# Design review: an antibody Fv against deoxyuridine 5'-triphosphate nucleotidohydrolase

The target was deoxyuridine 5'-triphosphate nucleotidohydrolase.

Target sequence: MEEVTVYKISDRAKLPYKQTSYSAGYDLYSAYDYVIEPMNKELIKTDIILKIPNGYYGRIAPRSGLAYNYFIDVGAGVIDSDYRGNVGVLLFNFGSTQFNVCKGDRIAQIIFEKIAYPKIIEVTTLEEINITDRGNSGFGSTGLK

Starting Fv, numbered sequentially along each chain: VH: QVQLQESGPGLVKPSETLSLTCTVSGFSISSYRWHWVRQAPGKGLEWLGVINYRGDSNYNTPFTSRLTISVDTSKNQFSLKLSSVTAADTAVYYCAREANQPFDHWGQGTLVTVSS VL: EIVLTQSPDFQSVTPKEKVTITCRASQSVSSFFHWYQQKPDQSPKLLIKHRSTLESGIPSRFSGSGSGTDFTLTINSLEAEDAATYYCQQQLDLPFTFGQGTKLEIK

The predicted pose of the binder on its target:
């Protein structure tokens, strides 16, 4: 059974919450007040600590309404399964006006994603990489050129 | 001191285009978002739309086919055009500045009457 | 579209009394909620921002409270100059919307 354990650092913290059974993300809430200037950033503390099960990581993603209406994006956002610090949400304000964050606001979401940890192996000749019809034309064209 | 001033014709004939300009003084139009709001006589406030300095705009749903908001950063102005007007478009038209969400500065408003 | 419904539409009030105006949103608007005052023949004026923060220059007799969907504007000791129409506003979701207004008159 997959469980994510949450510890609240303070009374300001709120548990991540999934708004519908089909939502990919769980809401993250600000524990404090902030003002984010245009073209600047702020690290928003949630005052939660997560235990994410092995084989998963947490990806912090923007809320679509804040991104569309106020040009708020999320930077970084990889929460490793062994991270035990206060979860911070890095917000960028790409808008033209200040953005206000109030305590208790839903400012982002976290998605718990299953991942692999492959071994990375270097080869020393191009021939060791399988040649395909696509070859080295990855950007700008695919398949039939 | 921040000031917003609406200007344009006060009388427009039905089926024609209502055209207004908001002139901004006291700060650069590039720093905020800019709104048009109207108020029919004796009625409440109706949000029309918003624009930023790059020209990114959003309009209230009933107006998407008739409304154009534009910005001229070199003149520190933004404008409204509402096509195919009827008597229902008679209102006081306000321009407003959005700072940290709320509209913290408003123009004085200009009455536009749609009448033959 | 988020609908804001104010109550009452109209209220006749005595100076120095406490006045309460409510605004209900059809869905949660979080802190994206503001109050405006419009005196006769004047432009609207920002009164309270982000639910409860008083705008600079607004008398301390005004206060805002509430969260989620239910919000209240309070005038603790009404003065004659407070006769006006009051509007709530949400800016969480497009289109941005105002309440229908609450008109206060002095008895």
């Amino acid at each position: 059974m997959e469980e994510v354990t949450v510890y609240k650092i303070s009374d300001r913290a709120k548990l991540p919450y999934k708004q519908t059974s089909y939502s990919a993300g769980y809401d993250l809430y600000s524990a404090y007040d902030y003002v984010i200037e245009p073209m600047n950033k702020e690290l928003i503390k949630t005052d939660i600590i997560l235990k994410i099960p092995n084989g998963y990581y947490g990806r912090i993603a923007p809320r679509s309404g804040l991104a569309y209406n106020y040009f708020i994006d999320v930077g970084a956002g990889v929460i490793d399964s062994d991270y035990r610090g206060n979860v911070g949400v890095l917000l960028f304000n790409f808008g033209s006006t200040q953005f206000n964050v109030c305590k208790g606001d839903r400012i982002a979401q976290i998605i718990f994603e299953k991942i692999a940890y492959p071994k990375i192996i270097e080869v020393t000749t191009l021939e060791e990489i399988n040649i395909t019809d696509r070859g080295n034309s990855g950007f700008g064209s695919t398949g039939l050129k | 001191q921040v000031q917003l001033q609406e200007s344009g014709p006060g009388l427009v004939k039905p089926s024609e285009t209502l055209s207004l300009t908001c002139t901004v003084s006291g700060f650069s139009i590039s720093s905020y978002r800019w709104h048009w709001v109207r108020q029919a006589p004796g009625k409440g406030l109706e949000w029309l739309g918003v624009i930023n300095y790059r020209g990114d705009s959003n309009y209230n749903t009933p107006f998407t086919s008739r409304l154009t908001i534009s910005v001229d950063t070199s003149k520190n102005q933004f404008s409204l055009k509402l096509s195919s007007v009827t008597a229902a478009d008679t209102a006081v038209y306000y321009c407003a500045r959005e700072a940290n969400q709320p509209f913290d500065h408003w123009g004085q408003g200009t009455l536009v009457t749609v009448s033959s | 579209e988020i609908v804001l419904t104010q109550s009452p539409d109209f209220q006749s009030v005595t100076p120095k009394e406490k006045v309460t105006i409510t605004c209900r949103a059809s869905q949660s608007v979080s802190s994206f909620f503001h109050w405006y005052q419009q005196k006769p023949d004047q432009s609207p004026k920002l009164l309270i921002k982000h639910r409860s923060t008083l705008e600079s220059g607004i008398p301390s007799r005004f206060s805002g409270s509430g969260s989620g969907t239910d919000f209240t504007l309070t005038i603790n000791s009404l003065e004659a100059e407070d006769a006006a129409t009051y509007y709530c506003q949400q800016q969480l979701d497009l289109p941005f919307t105002f309440g229908q207004g609450t008109k206060l008159e002095i008895k």

All structures and effects on binding here were computed, so they are plausible estimates rather than measurements.

## Light Arg51Leu

Light Arg51Leu replaced a CDR-L2 arginine that only grazed target Cys102 and Lys103. Judged against the parent, at this point the starting design, the variant's predicted hold on the target was looser, and the edit was dropped.

The variant could not be placed reliably on the target, so the leucine's contacts were unknown. The arginine's faint contacts did not explain the loss.

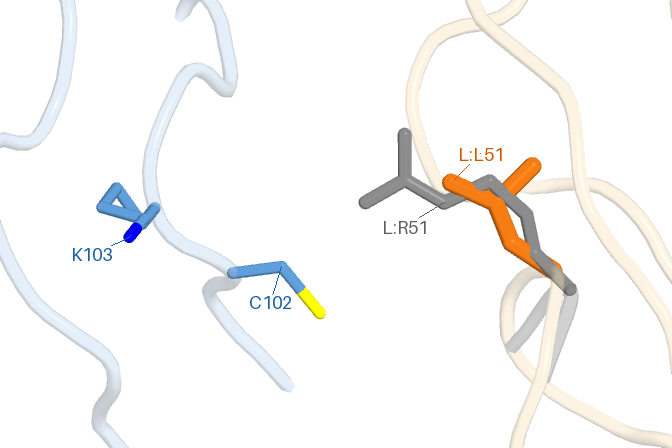
Light Arg51Leu, with the old side chain in gray, the new one in orange, and target Cys102 and Lys103 in blue. These views use one predicted model apiece and draw its polar contacts as dashes; some don't hold up in repeat predictions, and the text doesn't count them.

## Heavy Gln101Phe

Heavy Gln101Phe put an aromatic ring in CDR-H3, where the glutamine had rested against target Tyr70. With this edit in place, the Fv was predicted to bind far worse, and the parent stayed.

No dependable binding geometry emerged. Phenylalanine can pair well with tyrosine, but this site may have needed the glutamine's shape or polar tip.

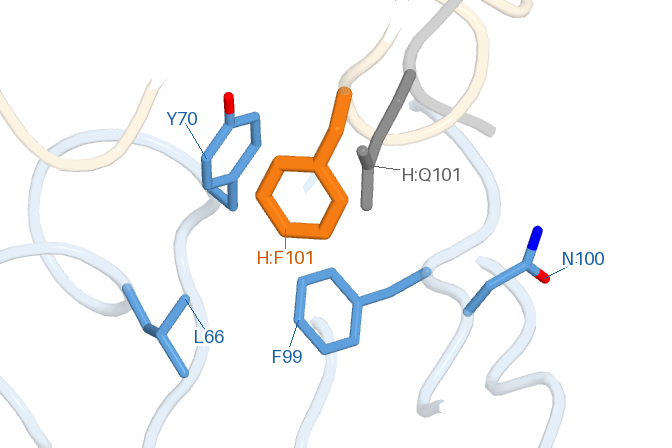
Heavy Gln101Phe with target Leu66, Tyr70, Phe99 and Asn100.

## Light His50Thr

Light His50Thr shortened a CDR-L2 side chain that lay against target Asn100. For this binder, the edit greatly hindered predicted binding and was not kept.

The threonine's contacts could not be established. Being short and branched, it probably could not cover the surface that the flat histidine ring had reached.

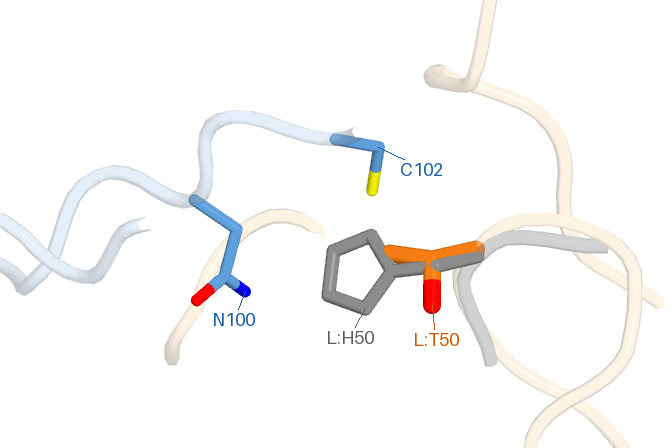
Light His50Thr with target Asn100 and Cys102.

## Heavy Asn100Val + light Arg51Phe

Heavy Asn100Val + light Arg51Phe made two polar positions hydrophobic. In CDR-H3, heavy Asn100 had hydrogen-bonded through its backbone to target Thr97. It had also sat against target Asn100, bonding to both that residue's backbone and its side chain. Light Arg51 had brushed target Cys102 and Lys103. In this binder, the pair sharply reduced computed binding, and both edits were discarded.

The modelled complex was too uncertain to interpret. Valine has no side-chain hydrogen-bonding group, which suggested one cause, but the effects of the two edits could not be separated.

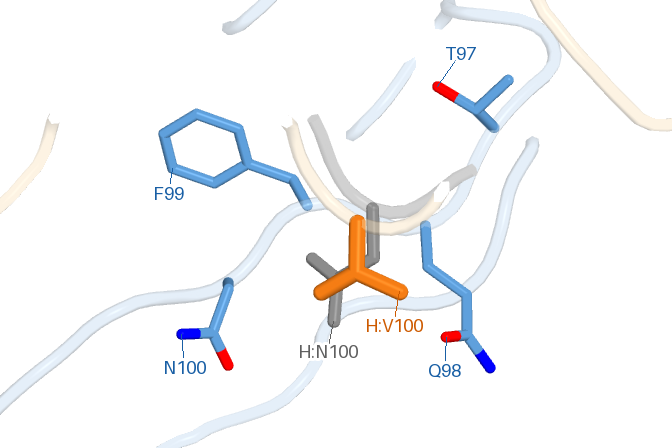
Heavy Asn100Val with target Thr97, Gln98, Phe99 and Asn100.

## Heavy Ala99Gly

Heavy Ala99Gly removed the methyl group from a CDR-H3 residue in marginal contact with target Thr97. Against the parent, the variant lost heavily on predicted affinity, so alanine remained.

No trustworthy placement was found, and so slight a contact did not account for the result. Glycine may have loosened the loop that presented heavy Asn100 and Gln101.

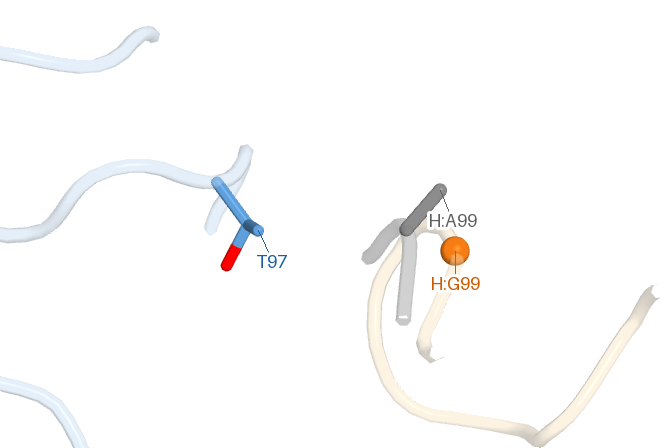
Heavy Ala99Gly with target Thr97.

## Heavy Gln101Met

Heavy Gln101Met exchanged the glutamine lying against target Tyr70 for a flexible, nonpolar residue of similar size. In short, the prediction was much worse binding, and glutamine was retained.

The methionine's position was unresolved. Since both a ring and a flexible chain had fared badly here, the missing amide seemed a likelier cause than bulk alone.

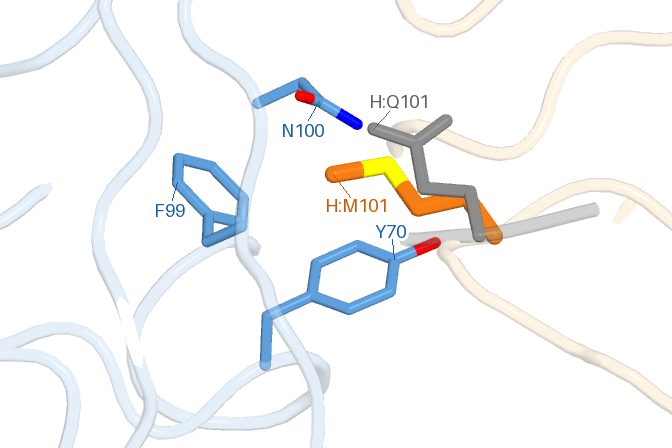
Heavy Gln101Met with target Tyr70, Phe99 and Asn100.

## Light Ser31His

Light Ser31His enlarged a CDR-L1 serine that nestled against target Cys102 and hydrogen-bonded to target Asp105. Compared with the parent's, the variant's modelled hold was far looser, and it was set aside.

New contacts could not be assigned. Histidine can form hydrogen bonds too, but its ring probably did not fit where the small hydroxyl had met the aspartate.

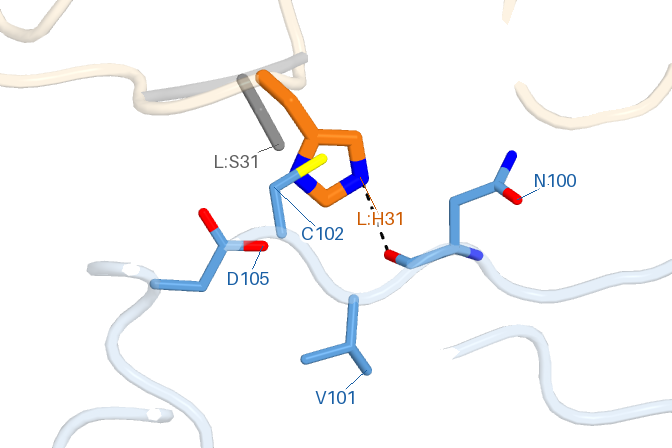
Light Ser31His with target Asn100, Val101, Cys102 and Asp105.

## Heavy Ser31Arg + heavy Arg54Lys

Heavy Ser31Arg + heavy Arg54Lys altered a CDR-H1 serine that skimmed target Ser96 and Thr97, and a CDR-H2 arginine with no consistent target contact. With both in place, the Fv was expected to bind worse, and neither was carried forward.

The variant had no well-defined position on the target. The parent's sparse contacts at these sites did not reveal which edit mattered, or why.

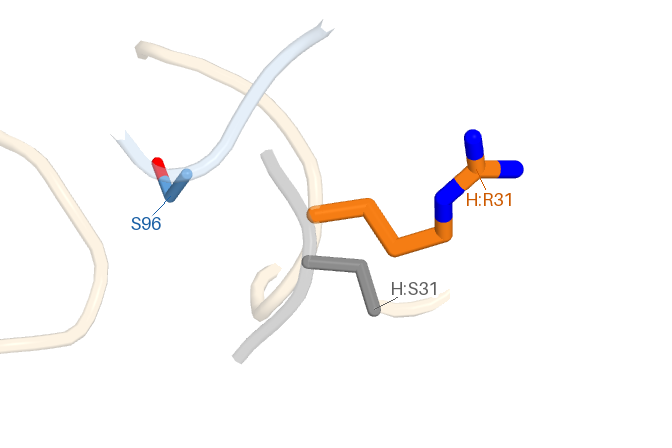
Heavy Ser31Arg with target Ser96.

## Light Ser31Tyr + light Arg51Tyr

Light Ser31Tyr + light Arg51Tyr introduced large rings near target Cys102. The serine had touched that cysteine and bonded to target Asp105, while the arginine had just reached target Cys102 and Lys103. Together the edits severely hindered predicted binding, leaving the parent unchanged.

Neither ring could be located with confidence. Crowding at light position 31 would fit the histidine result, although losing light Arg51 had also been unfavorable by itself.

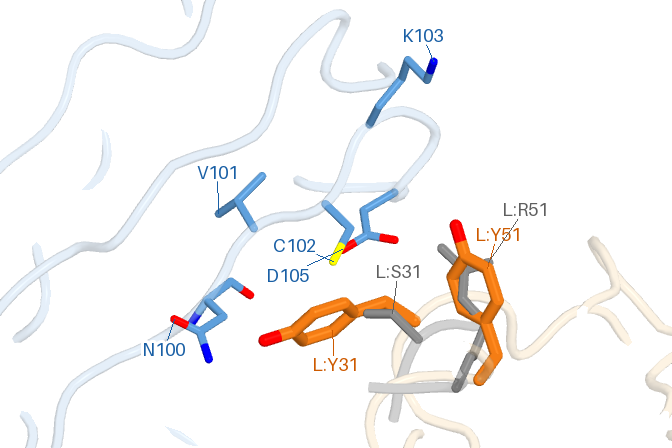
Light Ser31Tyr + light Arg51Tyr with target Asn100, Val101, Cys102, Lys103 and Asp105.

## Light Ser31Leu

Light Ser31Leu placed a hydrocarbon side chain where serine had engaged target Cys102 and Asp105. The edit greatly reduced modelled binding and was rejected.

There was no reliable complex to inspect. Leucine removed the hydroxyl and added bulk beside a carboxylate, so a lost hydrogen bond and crowding were both plausible causes.

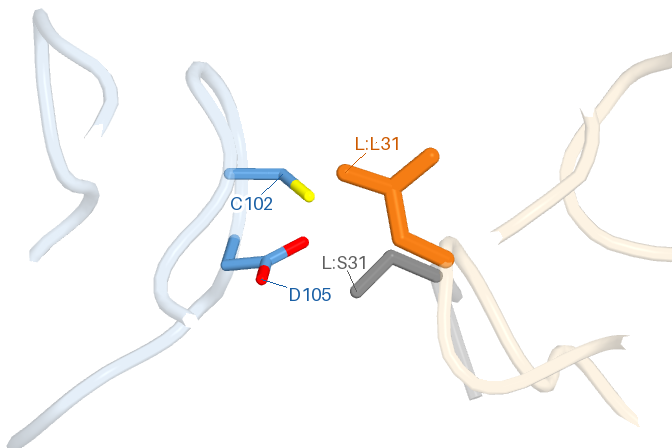
Light Ser31Leu laid onto the parent's pose, with target Cys102 and Asp105.

## Heavy Ser31Lys

Heavy Ser31Lys changed only the serine at the fringe of target Ser96 and Thr97. The variant lost to the parent on computed affinity, and serine stayed.

The lysine's contacts were uncertain. Taken with the earlier variant carrying arginine here, the result suggested that long, positive side chains suited this position poorly, though the contacts offered no specific reason.

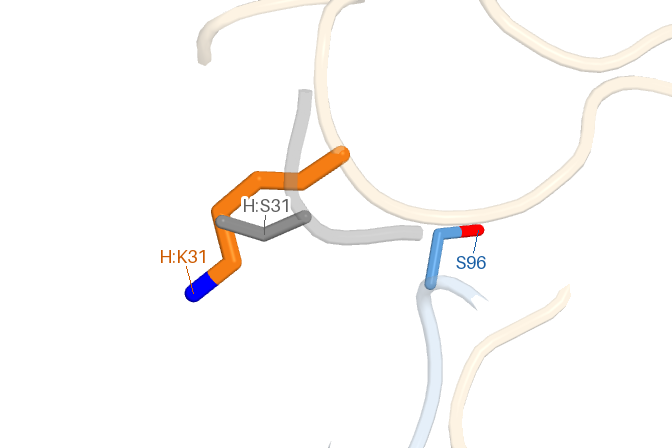
Heavy Ser31Lys with target Ser96.

## Light Phe96Trp

Light Phe96Trp enlarged a CDR-L3 ring that had scarcely reached target Tyr70. Put briefly, better binding was predicted, and this variant became the parent.

The tryptophan lay against target Asn69 and Tyr70, and heavy Gln101 gained a hydrogen bond to the backbone of target Asn100. The larger ring probably filled space that phenylalanine had left open. The new bond was also consistent with an amide being useful at heavy position 101.

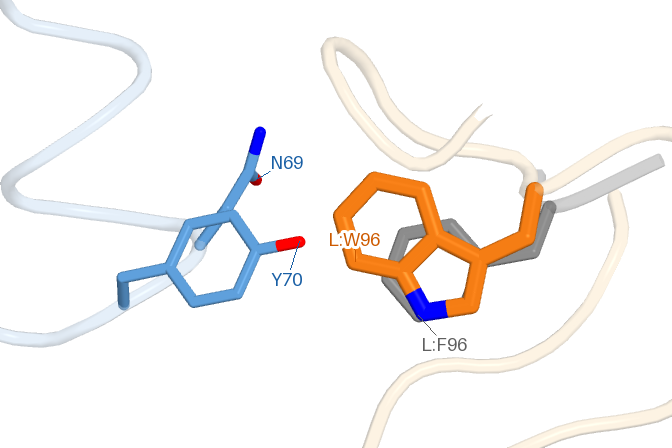
Light Phe96Trp with target Asn69 and Tyr70.

## Light Ser30Glu + light Phe33Leu

Light Ser30Glu + light Phe33Leu both fell in CDR-L1. In the parent, the serine hydrogen-bonded to target Asp105, while the phenylalanine made no lasting target contact. The variant's predicted hold was firmer than the parent's, and both edits were carried forward.

Light Glu30 formed salt bridges with target Arg63 and Arg106 and leaned against the latter. It also gave up the serine's hydrogen bond and brought a like charge close to target Asp105. Light Leu33 still had no regular contact with the target. The salt bridges plausibly outweighed the repulsion, but neither edit was tried alone, and the leucine could have acted through loop shape.

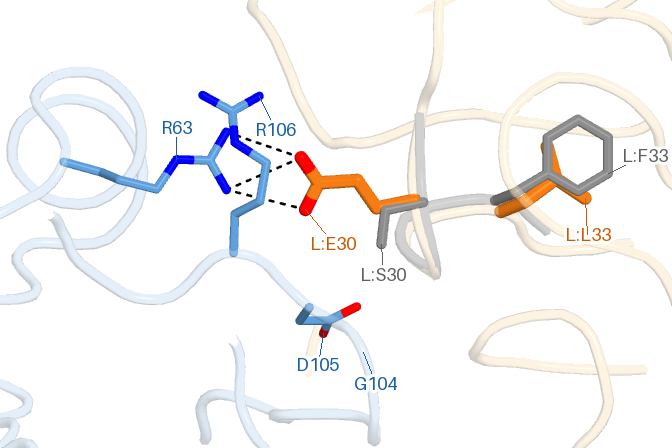
Light Ser30Glu + light Phe33Leu with target Arg63, Gly104, Asp105 and Arg106.

## Heavy Ser30Asp + light Ser31Val

Heavy Ser30Asp + light Ser31Val replaced a CDR-H1 serine that grazed target Ser96 and the CDR-L1 serine that met target Cys102 and Asp105. With these edits, the Fv was expected to bind far worse than the parent, and neither was adopted.

No credible arrangement of the complex emerged. Losing the light-chain serine fitted the earlier results at that position, but the added aspartate might also have contributed.

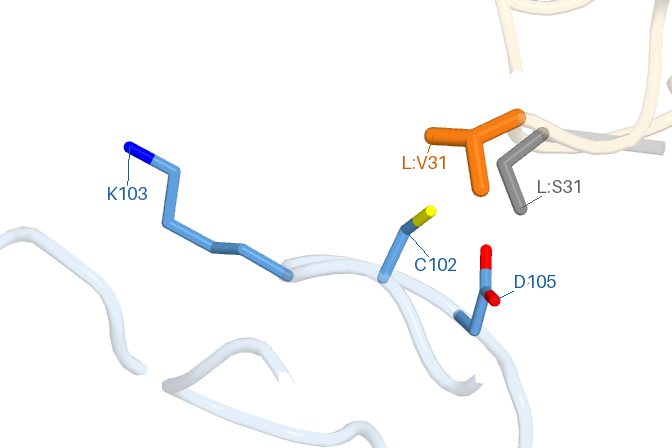
Light Ser31Val laid onto the parent's pose, with target Cys102, Lys103 and Asp105.

## Light Gln91Asn

Light Gln91Asn removed one methylene from a CDR-L3 residue whose backbone hydrogen-bonded to target Tyr70. The edit helped predicted binding, and the variant became the parent.

Asparagine kept the backbone bond and added a side-chain hydrogen bond to the same tyrosine, while light Phe32 lost its contact with target Leu66. The shorter side chain probably held its amide at a better distance from the tyrosine.

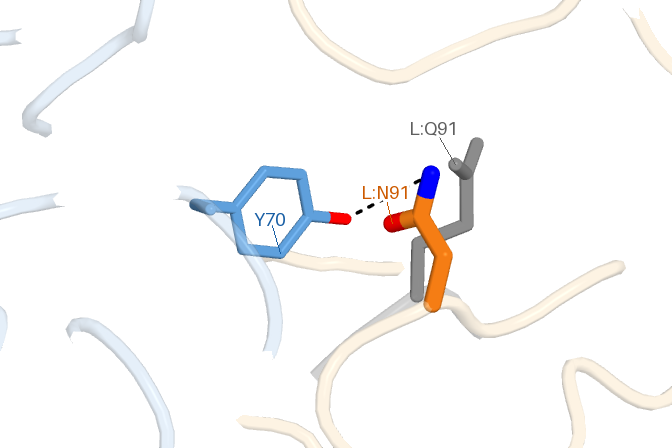
Light Gln91Asn with target Tyr70.

## Light Asp93Arg + light Leu94Ile

Light Asp93Arg + light Leu94Ile reversed a charge and moved a side-chain branch in CDR-L3. The aspartate had lightly touched target Asn69, and the leucine had rested on target Tyr68 and Asn69. The pair strongly reduced computed binding, so the parent stood.

The new contacts could not be read reliably. Arginine might have been repelled by target Arg106, or isoleucine might have fitted the leucine's site poorly, but neither effect was isolated.

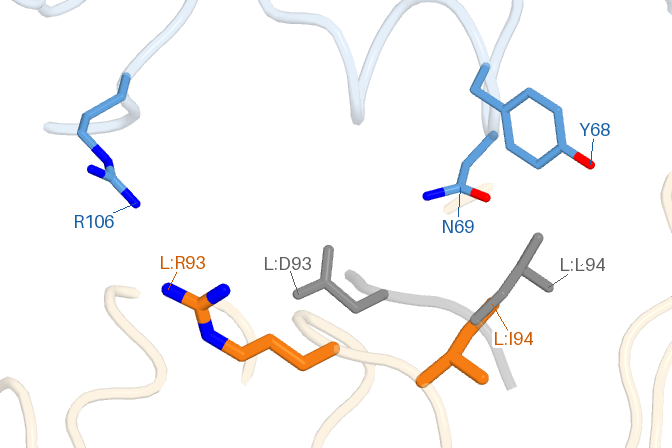
Light Asp93Arg + light Leu94Ile with target Tyr68, Asn69 and Arg106.

## The resulting design: light Ser30Glu + Phe33Leu + Gln91Asn + Phe96Trp

The best design carried these four light-chain edits and the original heavy chain. It was predicted to bind far better than the starting Fv, with moderate confidence in the modelled interface.

Final sequence: VH: QVQLQESGPGLVKPSETLSLTCTVSGFSISSYRWHWVRQAPGKGLEWLGVINYRGDSNYNTPFTSRLTISVDTSKNQFSLKLSSVTAADTAVYYCAREANQPFDHWGQGTLVTVSS VL: EIVLTQSPDFQSVTPKEKVTITCRASQSVESFLHWYQQKPDQSPKLLIKHRSTLESGIPSRFSGSGSGTDFTLTINSLEAEDAATYYCQQNLDLPWTFGQGTKLEIK

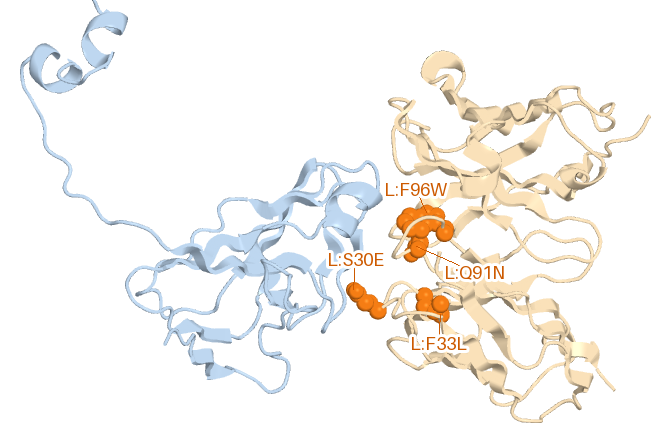
The whole final complex, with the target in pale blue, the binder in pale orange, and side chains that differ from the start as orange spheres.

## What the predictions favored

Around target Tyr68, Asn69 and Tyr70, the predictions favored close packing with well-placed polar groups: a large tryptophan ring at light 96 and a short amide at light 91. Light Phe32 and Leu94 supplied further packing, while heavy Arg33, heavy Asn58 and the backbone of light Leu92 supplied hydrogen bonds, though none of these was varied alone.

Along target Ser96 to Asp105, they favored keeping the amides of heavy Asn100 and Gln101, the ring of light His50 and the small hydroxyl of light Ser31. An acidic residue at light 30 appeared to suit target Arg63 and Arg106. The evidence for heavy Asn100 and light Glu30 came only from paired edits and modelled contacts.

The predictions argued against hydrophobic replacements for the CDR-H3 amides, larger side chains at light 31, glycine at heavy 99, long positive residues at heavy 31 and the loss of light Arg51. Faint contact did not mean that a position was free to change. The favored variants kept the central polar contacts and added packing, a hydrogen bond or complementary charge beside them.